Antibody Fv variants against an actinomycete N-acetyltransferase domain protein

The binder covered a surface formed mostly of β-strands, with loops and helical segments at its edges, on an N-acetyltransferase domain-containing protein from Actinomycetes. All structures and changes in binding described here came from computation, not experiment.

Target sequence: MADVTVQDDPAQSRYDALLGGGLAGFAAYRLQPDAVVFTHTEVDPAFEGQGIGGALARGALDDVRARGLAVVPLCPFIRAWIERHPDYADLVRS

Starting Fv: VH: QVQLVQSGSELKKPGASVRISCKASGYTFTDFAMNWVRQAPGQGLEWMGWISTLSGKPTYAQAFTGRFVFSLDTSVNTAYLQINSLEAGDTAVYYCARDPYGGGEAGFYWGQGTLVTVSS VL: QSALTQPPSASGSPGQSVTISCTGTSSDVLKYDLLSWYQQHPGSAPKLIIYEVSKRASGVPDRFSGSKSGNTASLTVSGLQAEDEADYYCSSYTDDATYVFGGGTKLTVL

Predicted starting complex, target first:
Amino acid sequence: MADVTVQDDPAQSRYDALLGGGLAGFAAYRLQPDAVVFTHTEVDPAFEGQGIGGALARGALDDVRARGLAVVPLCPFIRAWIERHPDYADLVRS
Amino acid sequence: QVQLVQSGSELKKPGASVRISCKASGYTFTDFAMNWVRQAPGQGLEWMGWISTLSGKPTYAQAFTGRFVFSLDTSVNTAYLQINSLEAGDTAVYYCARDPYGGGEAGFYWGQGTLVTVSS
Amino acid sequence: QSALTQPPSASGSPGQSVTISCTGTSSDVLKYDLLSWYQQHPGSAPKLIIYEVSKRASGVPDRFSGSKSGNTASLTVSGLQAEDEADYYCSSYTDDATYVFGGGTKLTVL
């Protein structure tokens, strides 16, 4: 697996997945007092098959947990990823 | 300054096709998905769907999953709406609208609209 | 039928206040506070007025305000002026990365 860095970009309201310094994908959000609302998730097709989406989801959700916030997964990608990774189900705000 | 400039009005016969362009400037094109919205004469706004400007993957509202095709040319920061097999009911103004969730204010930024008239 | 219901019309006299409602047909439509209001004058594209229920877009006068109670959002226009005569649409981001628009409200300034 390539060395993917996932970091918050609050100016753009998204988590970025970086590979070799280049943007490989992002998960856009709107911040609420108690939650991160994920709205749109994109992965660059040039990086498909390299685990970018999974790294993005894991890195973003780990950061949200560390911040003590909940998740509202409106985007289909993050929602499906959480369904496949039940250890993250406790983050979801009902 | 964000700008979305759409192609000019079209007069078409039923059965023809039309392609509307929407050229973006003033921002990084791949940072925001492009939405399409229809407004028939005297009617309300109707969301048609969007296209990812990073991946090129379209998402269509249920009513628009047939004759309507979204596409891109990222080399010229342009999104396209193609309408195939035009019907009289397709007469409307079609807007492109920059997606509100990729930074900044959380609302659509609109093109000027393109009138498509379908008449025999 | 739209998942957001608006009255088809509203009216007021100059200087008065008018409120336009936008009600979700299910409890989930407005749940996450991703509701916006757009103003559209005849022949023009819609213009963003309010986003995230109550935040005014840049350049919008503070006589425009938004709020939500339960499953109903409200746009209030105080100090009504002739140029406020327009169509007003609410819109919400919903589950599965989709948007909906209300049917629109024609505001007449008498």

The prefixes H: and L: mark the antibody's heavy and light chains, and target residues have no prefix. Numbering is sequential along each chain and follows no antibody scheme.

In the starting model, CDR-H2 lay against the target from H40 to P45, while CDR-H1 reached R14. CDR-H3 and the light chain met around R30 and T39, and the light chain continued toward L74 and R79. Each variant was made from the best design so far and compared with it.

1. H:S52D replaced a CDR-H2 serine that hydrogen-bonded to E42, and L:Y51A replaced a framework tyrosine that grazed R30. The variant ranked far worse and could not be placed reliably on the target. Repulsion between the new aspartate and E42 was a plausible cause, although losing the tyrosine may also have mattered.

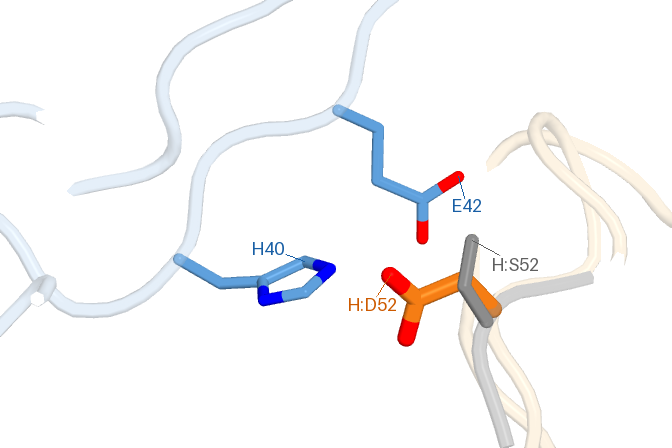
H:S52D beside H40 and E42, with the old side chain in gray, the new one in orange and target residues in blue. Each close-up shows one of several predicted models, with close polar atoms joined by dashes; some don't hold up in repeat predictions, and the text doesn't count them.

2. H:L54M changed a CDR-H2 leucine resting against F26, E42, V43 and D44. L:D96S changed a CDR-L3 aspartate that had a salt bridge to R79 and a backbone hydrogen bond with L74. The pair was predicted to improve binding and was carried forward. Methionine kept the leucine's contacts and also reached L23. The serine made no lasting contact, but neighboring L:A97 settled against P76. Added nonpolar contact at either site may have outweighed the lost polar bonds.

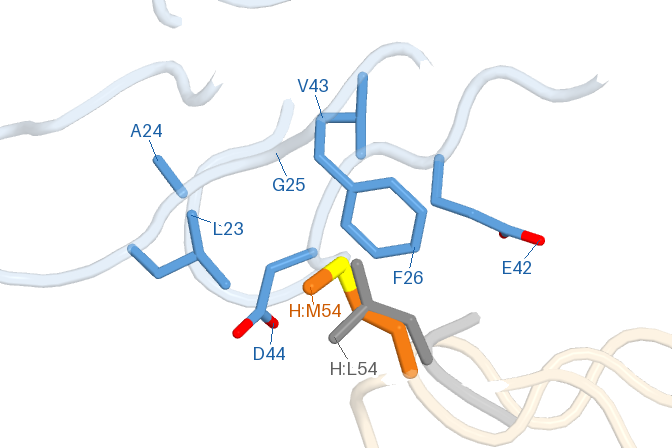
H:L54M among target residues L23, F26, E42, V43 and D44.

3. L:D33P altered a CDR-L1 residue in slight contact with Q32. L:Y93S removed a CDR-L3 tyrosine that lay against T39 and L74 and hydrogen-bonded to the T39 backbone. The predicted effect was strongly negative, and no dependable model of the complex emerged. Serine was probably too short to stand in for the ring, and proline may have distorted its loop.

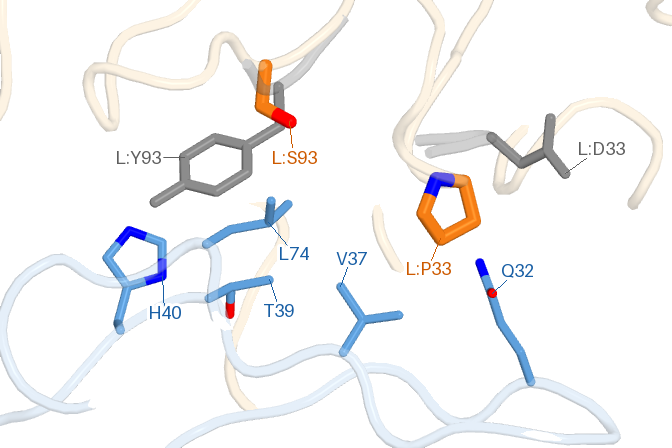
L:Y93S and L:D33P laid onto the earlier design's pose, near Q32, T39 and L74.

4. L:L34E put a carboxylate in place of a CDR-L1 leucine that leaned on R30. This variant was expected to be a much weaker binder, and its position on the target was uncertain. An acid beside an arginine can look attractive, but the leucine probably supplied a close nonpolar fit, in a place where a charge would be costly to bury.

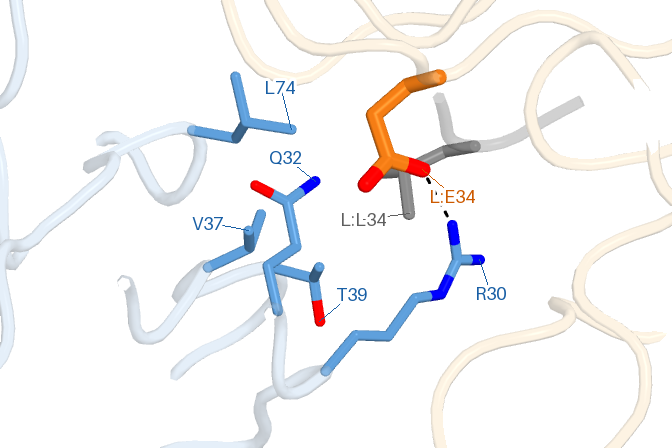
L:L34E with target residues R30, Q32, V37, T39 and L74.

5. L:K31R exchanged one basic residue for another in CDR-L1, where the lysine only brushed S94. The variant ranked about the same and was not kept. Arginine made the same marginal contact, suggesting that this peripheral site did little to distinguish the two.

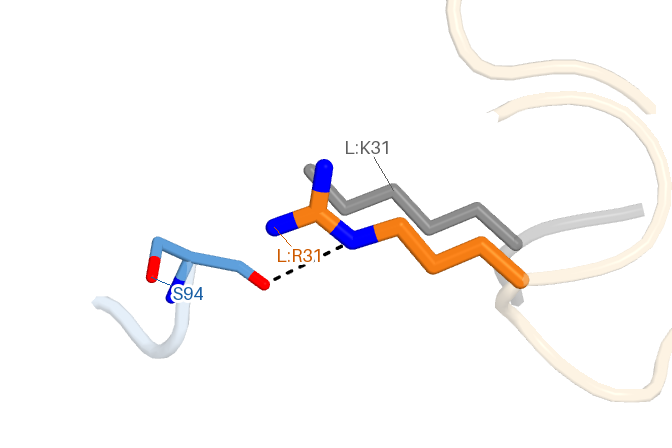
L:K31R beside target residue S94.

6. H:S52L replaced the serine hydrogen-bonded to E42 with a nonpolar side chain. The predicted effect was positive, and this became the best design so far. Leucine fitted against H40 and E42, and H:T53, H:M54 and H:S55 gained backbone hydrogen bonds to E42. Contacts from H:S55 to P45 and from H:Y101 to F26 were lost. The leucine apparently added packing while letting the loop's backbone take over the job of bonding to the glutamate.

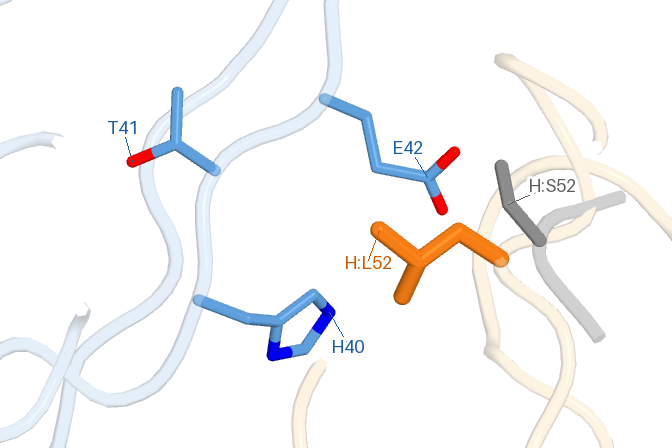
H:S52L next to H40, T41 and E42 of the target.

7. L:Y32G removed a CDR-L1 tyrosine that covered V72 and L74 and made a backbone hydrogen bond to Q32, while L:L34Y enlarged the leucine against R30. Together they were predicted to impair binding severely. No trustworthy bound arrangement was found. Glycine may have left the hydrophobic patch uncovered, and the new tyrosine may have been too bulky for the leucine's space.

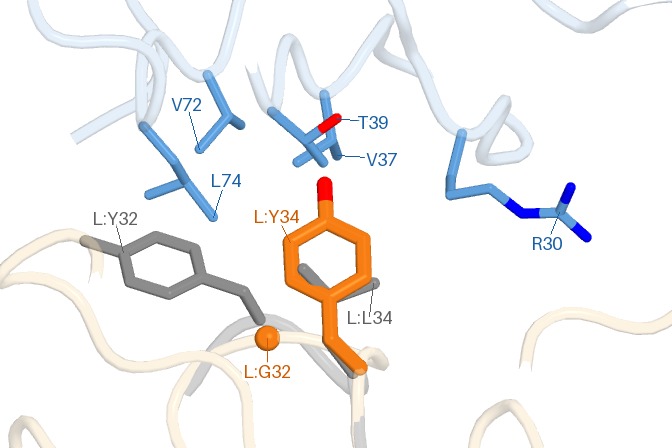
L:L34Y and L:Y32G superimposed on the earlier design's pose, with R30, V37, T39, V72 and L74.

8. H:D31N neutralized a CDR-H1 aspartate that formed a salt bridge with R14 and a hydrogen bond to Q12. H:G103R added a long side chain to a CDR-H3 glycine bonded to Q12 backbone to backbone. The variant ranked worse. Asparagine hydrogen-bonded to Q12 and R14, arginine only skimmed A11, Q12 and S13, and H:Y101 lost touch with T39. Losing either the charge pair or the close backbone approach could account for the decline.

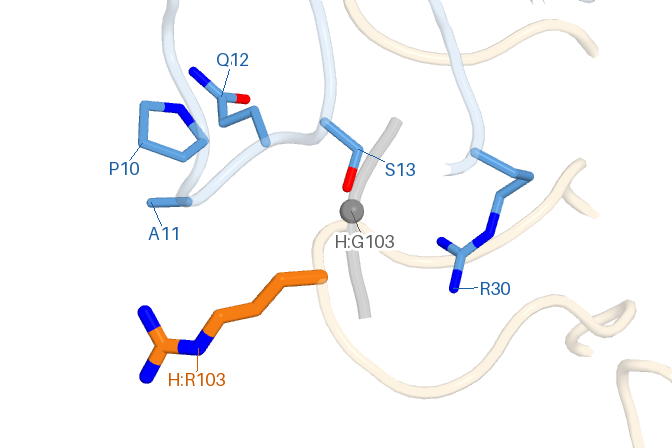
H:G103R near target residues A11, Q12, S13 and R30.

9. H:D31E lengthened the acid that contacted Q12 and R14, and H:Y101E replaced a CDR-H3 ring lying across A28, R30, T39 and H40. A weaker binder was expected. H:E31 kept the salt bridge but not the bond to Q12, and H:E101 found no stable partner. H:G103 gained a backbone hydrogen bond to S13, while H:L52 lost H40 and H:M54 lost L23. The missing aromatic surface seemed the likelier cost, though it was not tested alone.

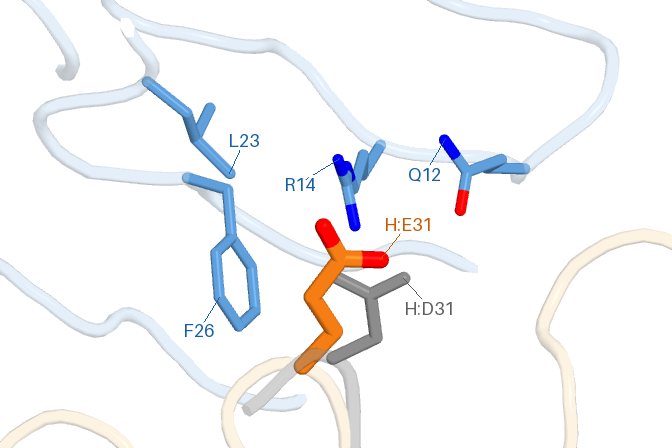
H:D31E with Q12, R14, L23 and F26 of the target.

10. H:L52Y enlarged the leucine against H40 and E42, and L:Y93H put a smaller ring in place of the tyrosine on T39 and L74. The predicted effect was negative. H:Y52 touched the same residues as leucine had, whereas L:H93 kept only L74, giving up both packing and hydrogen bonding with T39. That pointed to histidine's shorter reach, without excluding crowding at H:Y52.

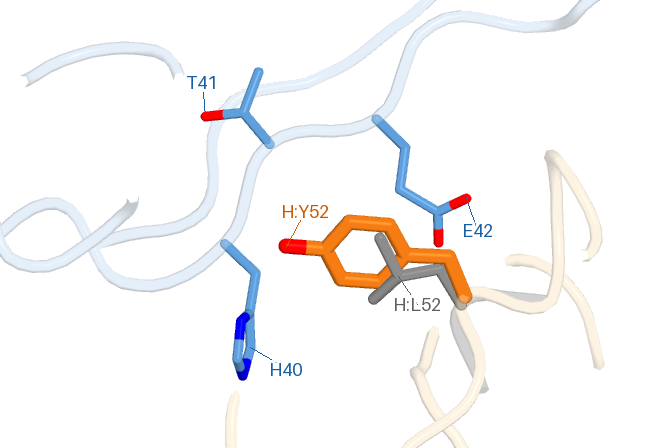
H:L52Y beside target residues H40, T41 and E42.

11. H:G104A added a methyl group to a CDR-H3 glycine whose backbone hydrogen-bonded to R30. Predicted binding was essentially unchanged, and glycine was retained. Alanine lost the bond and stayed only in faint contact with R30, so that bond probably contributed little on balance.

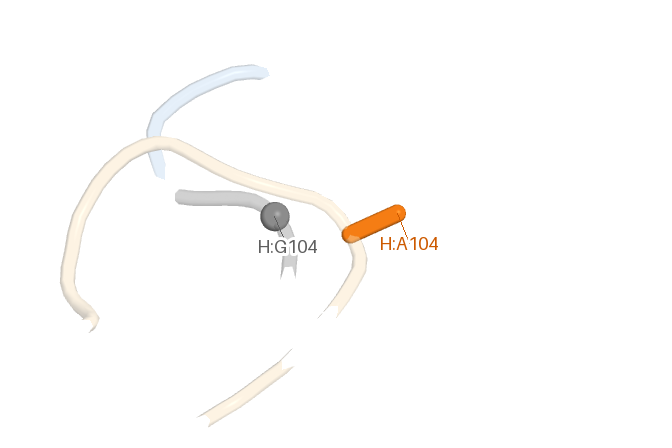
H:G104A, with no target residue close enough to be drawn.

12. H:S55V changed a CDR-H2 serine with a backbone hydrogen bond to E42. The substitution was predicted to impair binding. Valine kept the bond and added contact with V43 and P45, so the contacts did not explain the result. A small polar residue may simply have suited this loop better than a β-branched one.

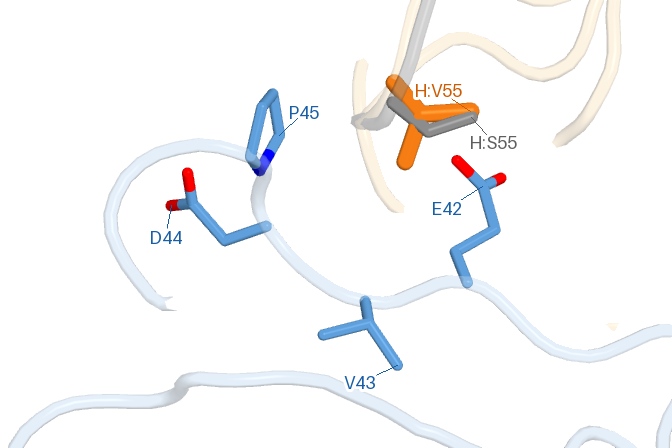
H:S55V alongside the target segment from E42 to P45.

13. H:G103Q replaced the glycine bonded to the Q12 backbone, and L:E52I removed the CDR-L2 glutamate that formed a salt bridge with R30. The variant ranked far worse, with no well-defined binding mode. Depriving R30 of its counter-charge was a likely cost, and a side chain at H:G103 may again have hindered the approach to Q12.

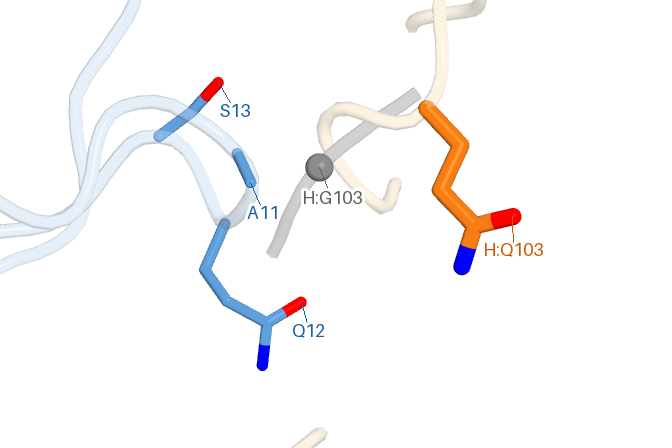
H:G103Q placed on the earlier design's pose, near A11, Q12 and S13.

14. H:A33P changed a CDR-H1 alanine with no persistent target contact, and H:Y101F took the hydroxyl off the ring over A28, R30, T39 and H40. The variant was expected to be a stronger binder, and both substitutions were kept. Proline now met H40, which H:L52 no longer touched, and phenylalanine stayed against R30 and T39. The gain could have come from the proline's contact, a stiffer loop or no longer having to bury a hydroxyl.

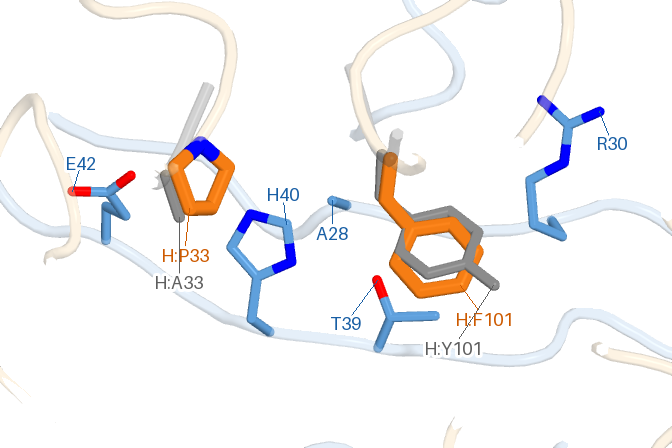
H:Y101F and H:A33P with target residues A28, R30, T39, H40 and E42.

15. H:G102H introduced a ring at a CDR-H3 glycine that lay just within reach of Q12. It ranked worse. Histidine pressed against Q12, H:F101 gained contact with H40, and L:K55 no longer sat near the like charge of R30, but H:G103 lost its backbone bond with Q12. The side chain probably reshaped the loop at a cost greater than those gains.

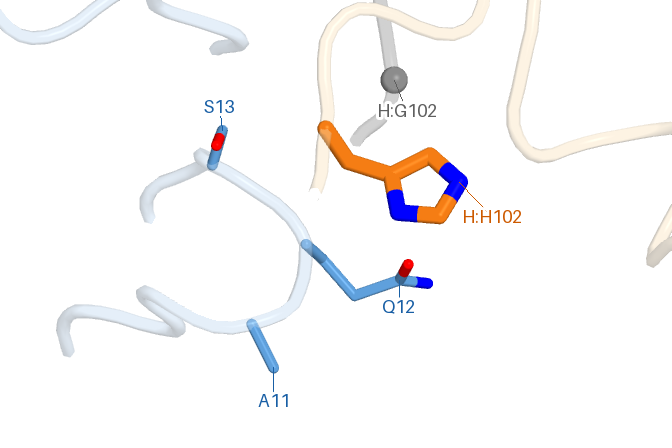
H:G102H near A11, Q12 and S13, with the old binder laid onto the new pose.

16. H:G104R replaced the glycine hydrogen-bonded to R30, and L:Y32Q replaced the tyrosine contacting Q32, V72 and L74. The predicted effect was negative. Both positions kept their contacts, and L:Q32 added a hydrogen bond to R93. H:L52 regained H40, L:D95 met L74, and L:K55 was no longer close to R30, while H:G103 switched its backbone bond from Q12 to R30. That switch, or poorer coverage of V72 and L74 by glutamine, may have been responsible.

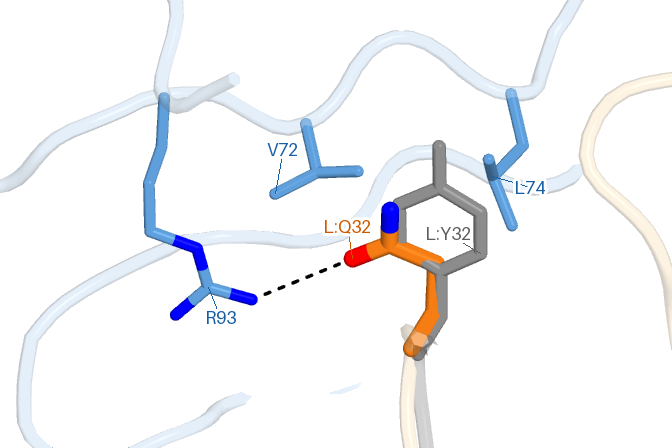
L:Y32Q with target residues V72, L74 and R93.

17. H:T30L changed a CDR-H1 threonine at the fringe of F26 and E42, and L:Y32E made an acid of the tyrosine on Q32, V72 and L74. The pair was predicted to impair binding greatly, and the complex could not be modelled with confidence. A charge against the hydrophobic patch was the more obvious suspect, although H:T30L could have contributed.

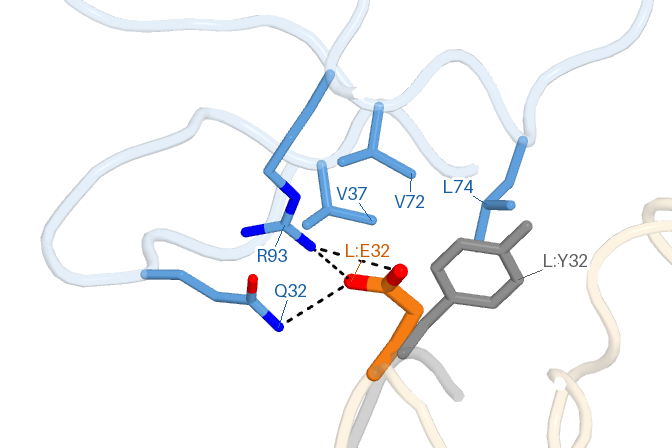
L:Y32E among Q32, V37, V72, L74 and R93 of the target.

The best design overall was variant 14, which ranked far better than the start. It carried H:A33P, H:S52L, H:L54M, H:Y101F and L:D96S, and its interface was predicted with confidence. Of these substitutions, only H:S52L was tested alone.

Final Fv: VH: QVQLVQSGSELKKPGASVRISCKASGYTFTDFPMNWVRQAPGQGLEWMGWILTMSGKPTYAQAFTGRFVFSLDTSVNTAYLQINSLEAGDTAVYYCARDPFGGGEAGFYWGQGTLVTVSS VL: QSALTQPPSASGSPGQSVTISCTGTSSDVLKYDLLSWYQQHPGSAPKLIIYEVSKRASGVPDRFSGSKSGNTASLTVSGLQAEDEADYYCSSYTDSATYVFGGGTKLTVL

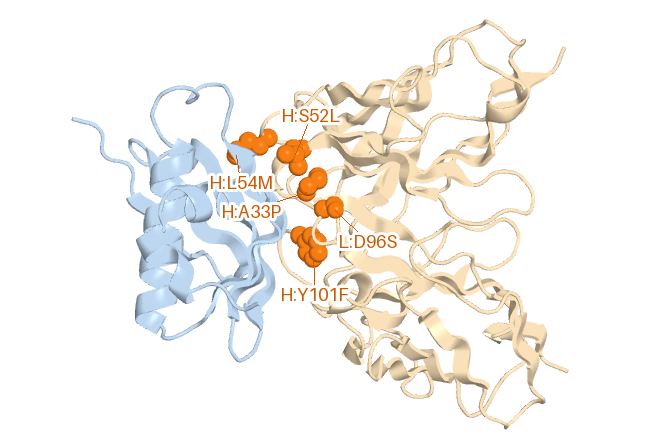
The whole final complex, with the target in pale blue, the binder in pale orange and side chains that differ from the start as orange spheres.

Around H40 and E42, the predictions favored moderately sized nonpolar side chains combined with backbone hydrogen bonds to the glutamate. H:P33 and H:W50 covered H40, H:L52 lay against E42, H:M54 extended to L23 and F26, and H:S55 stayed small and polar. Around R30 and T39, they favored an aromatic ring at H:F101, a compact nonpolar residue at L:L34 and an acid at L:E52. Tyrosines at L:Y32 and L:Y93 suited the hydrophobic patch around L74, with the latter also reaching the T39 backbone. Near Q12 and R14, the preferred arrangement was an aspartate at H:D31 and glycines at H:G102 and H:G103.

The predictions disfavored acids in place of the packing residues or facing E42, smaller replacements for the two light-chain tyrosines, and large side chains on the CDR-H3 glycines, though much of that evidence came from paired substitutions. Extra contacts alone were a poor guide, since several variants gained them and still ranked worse.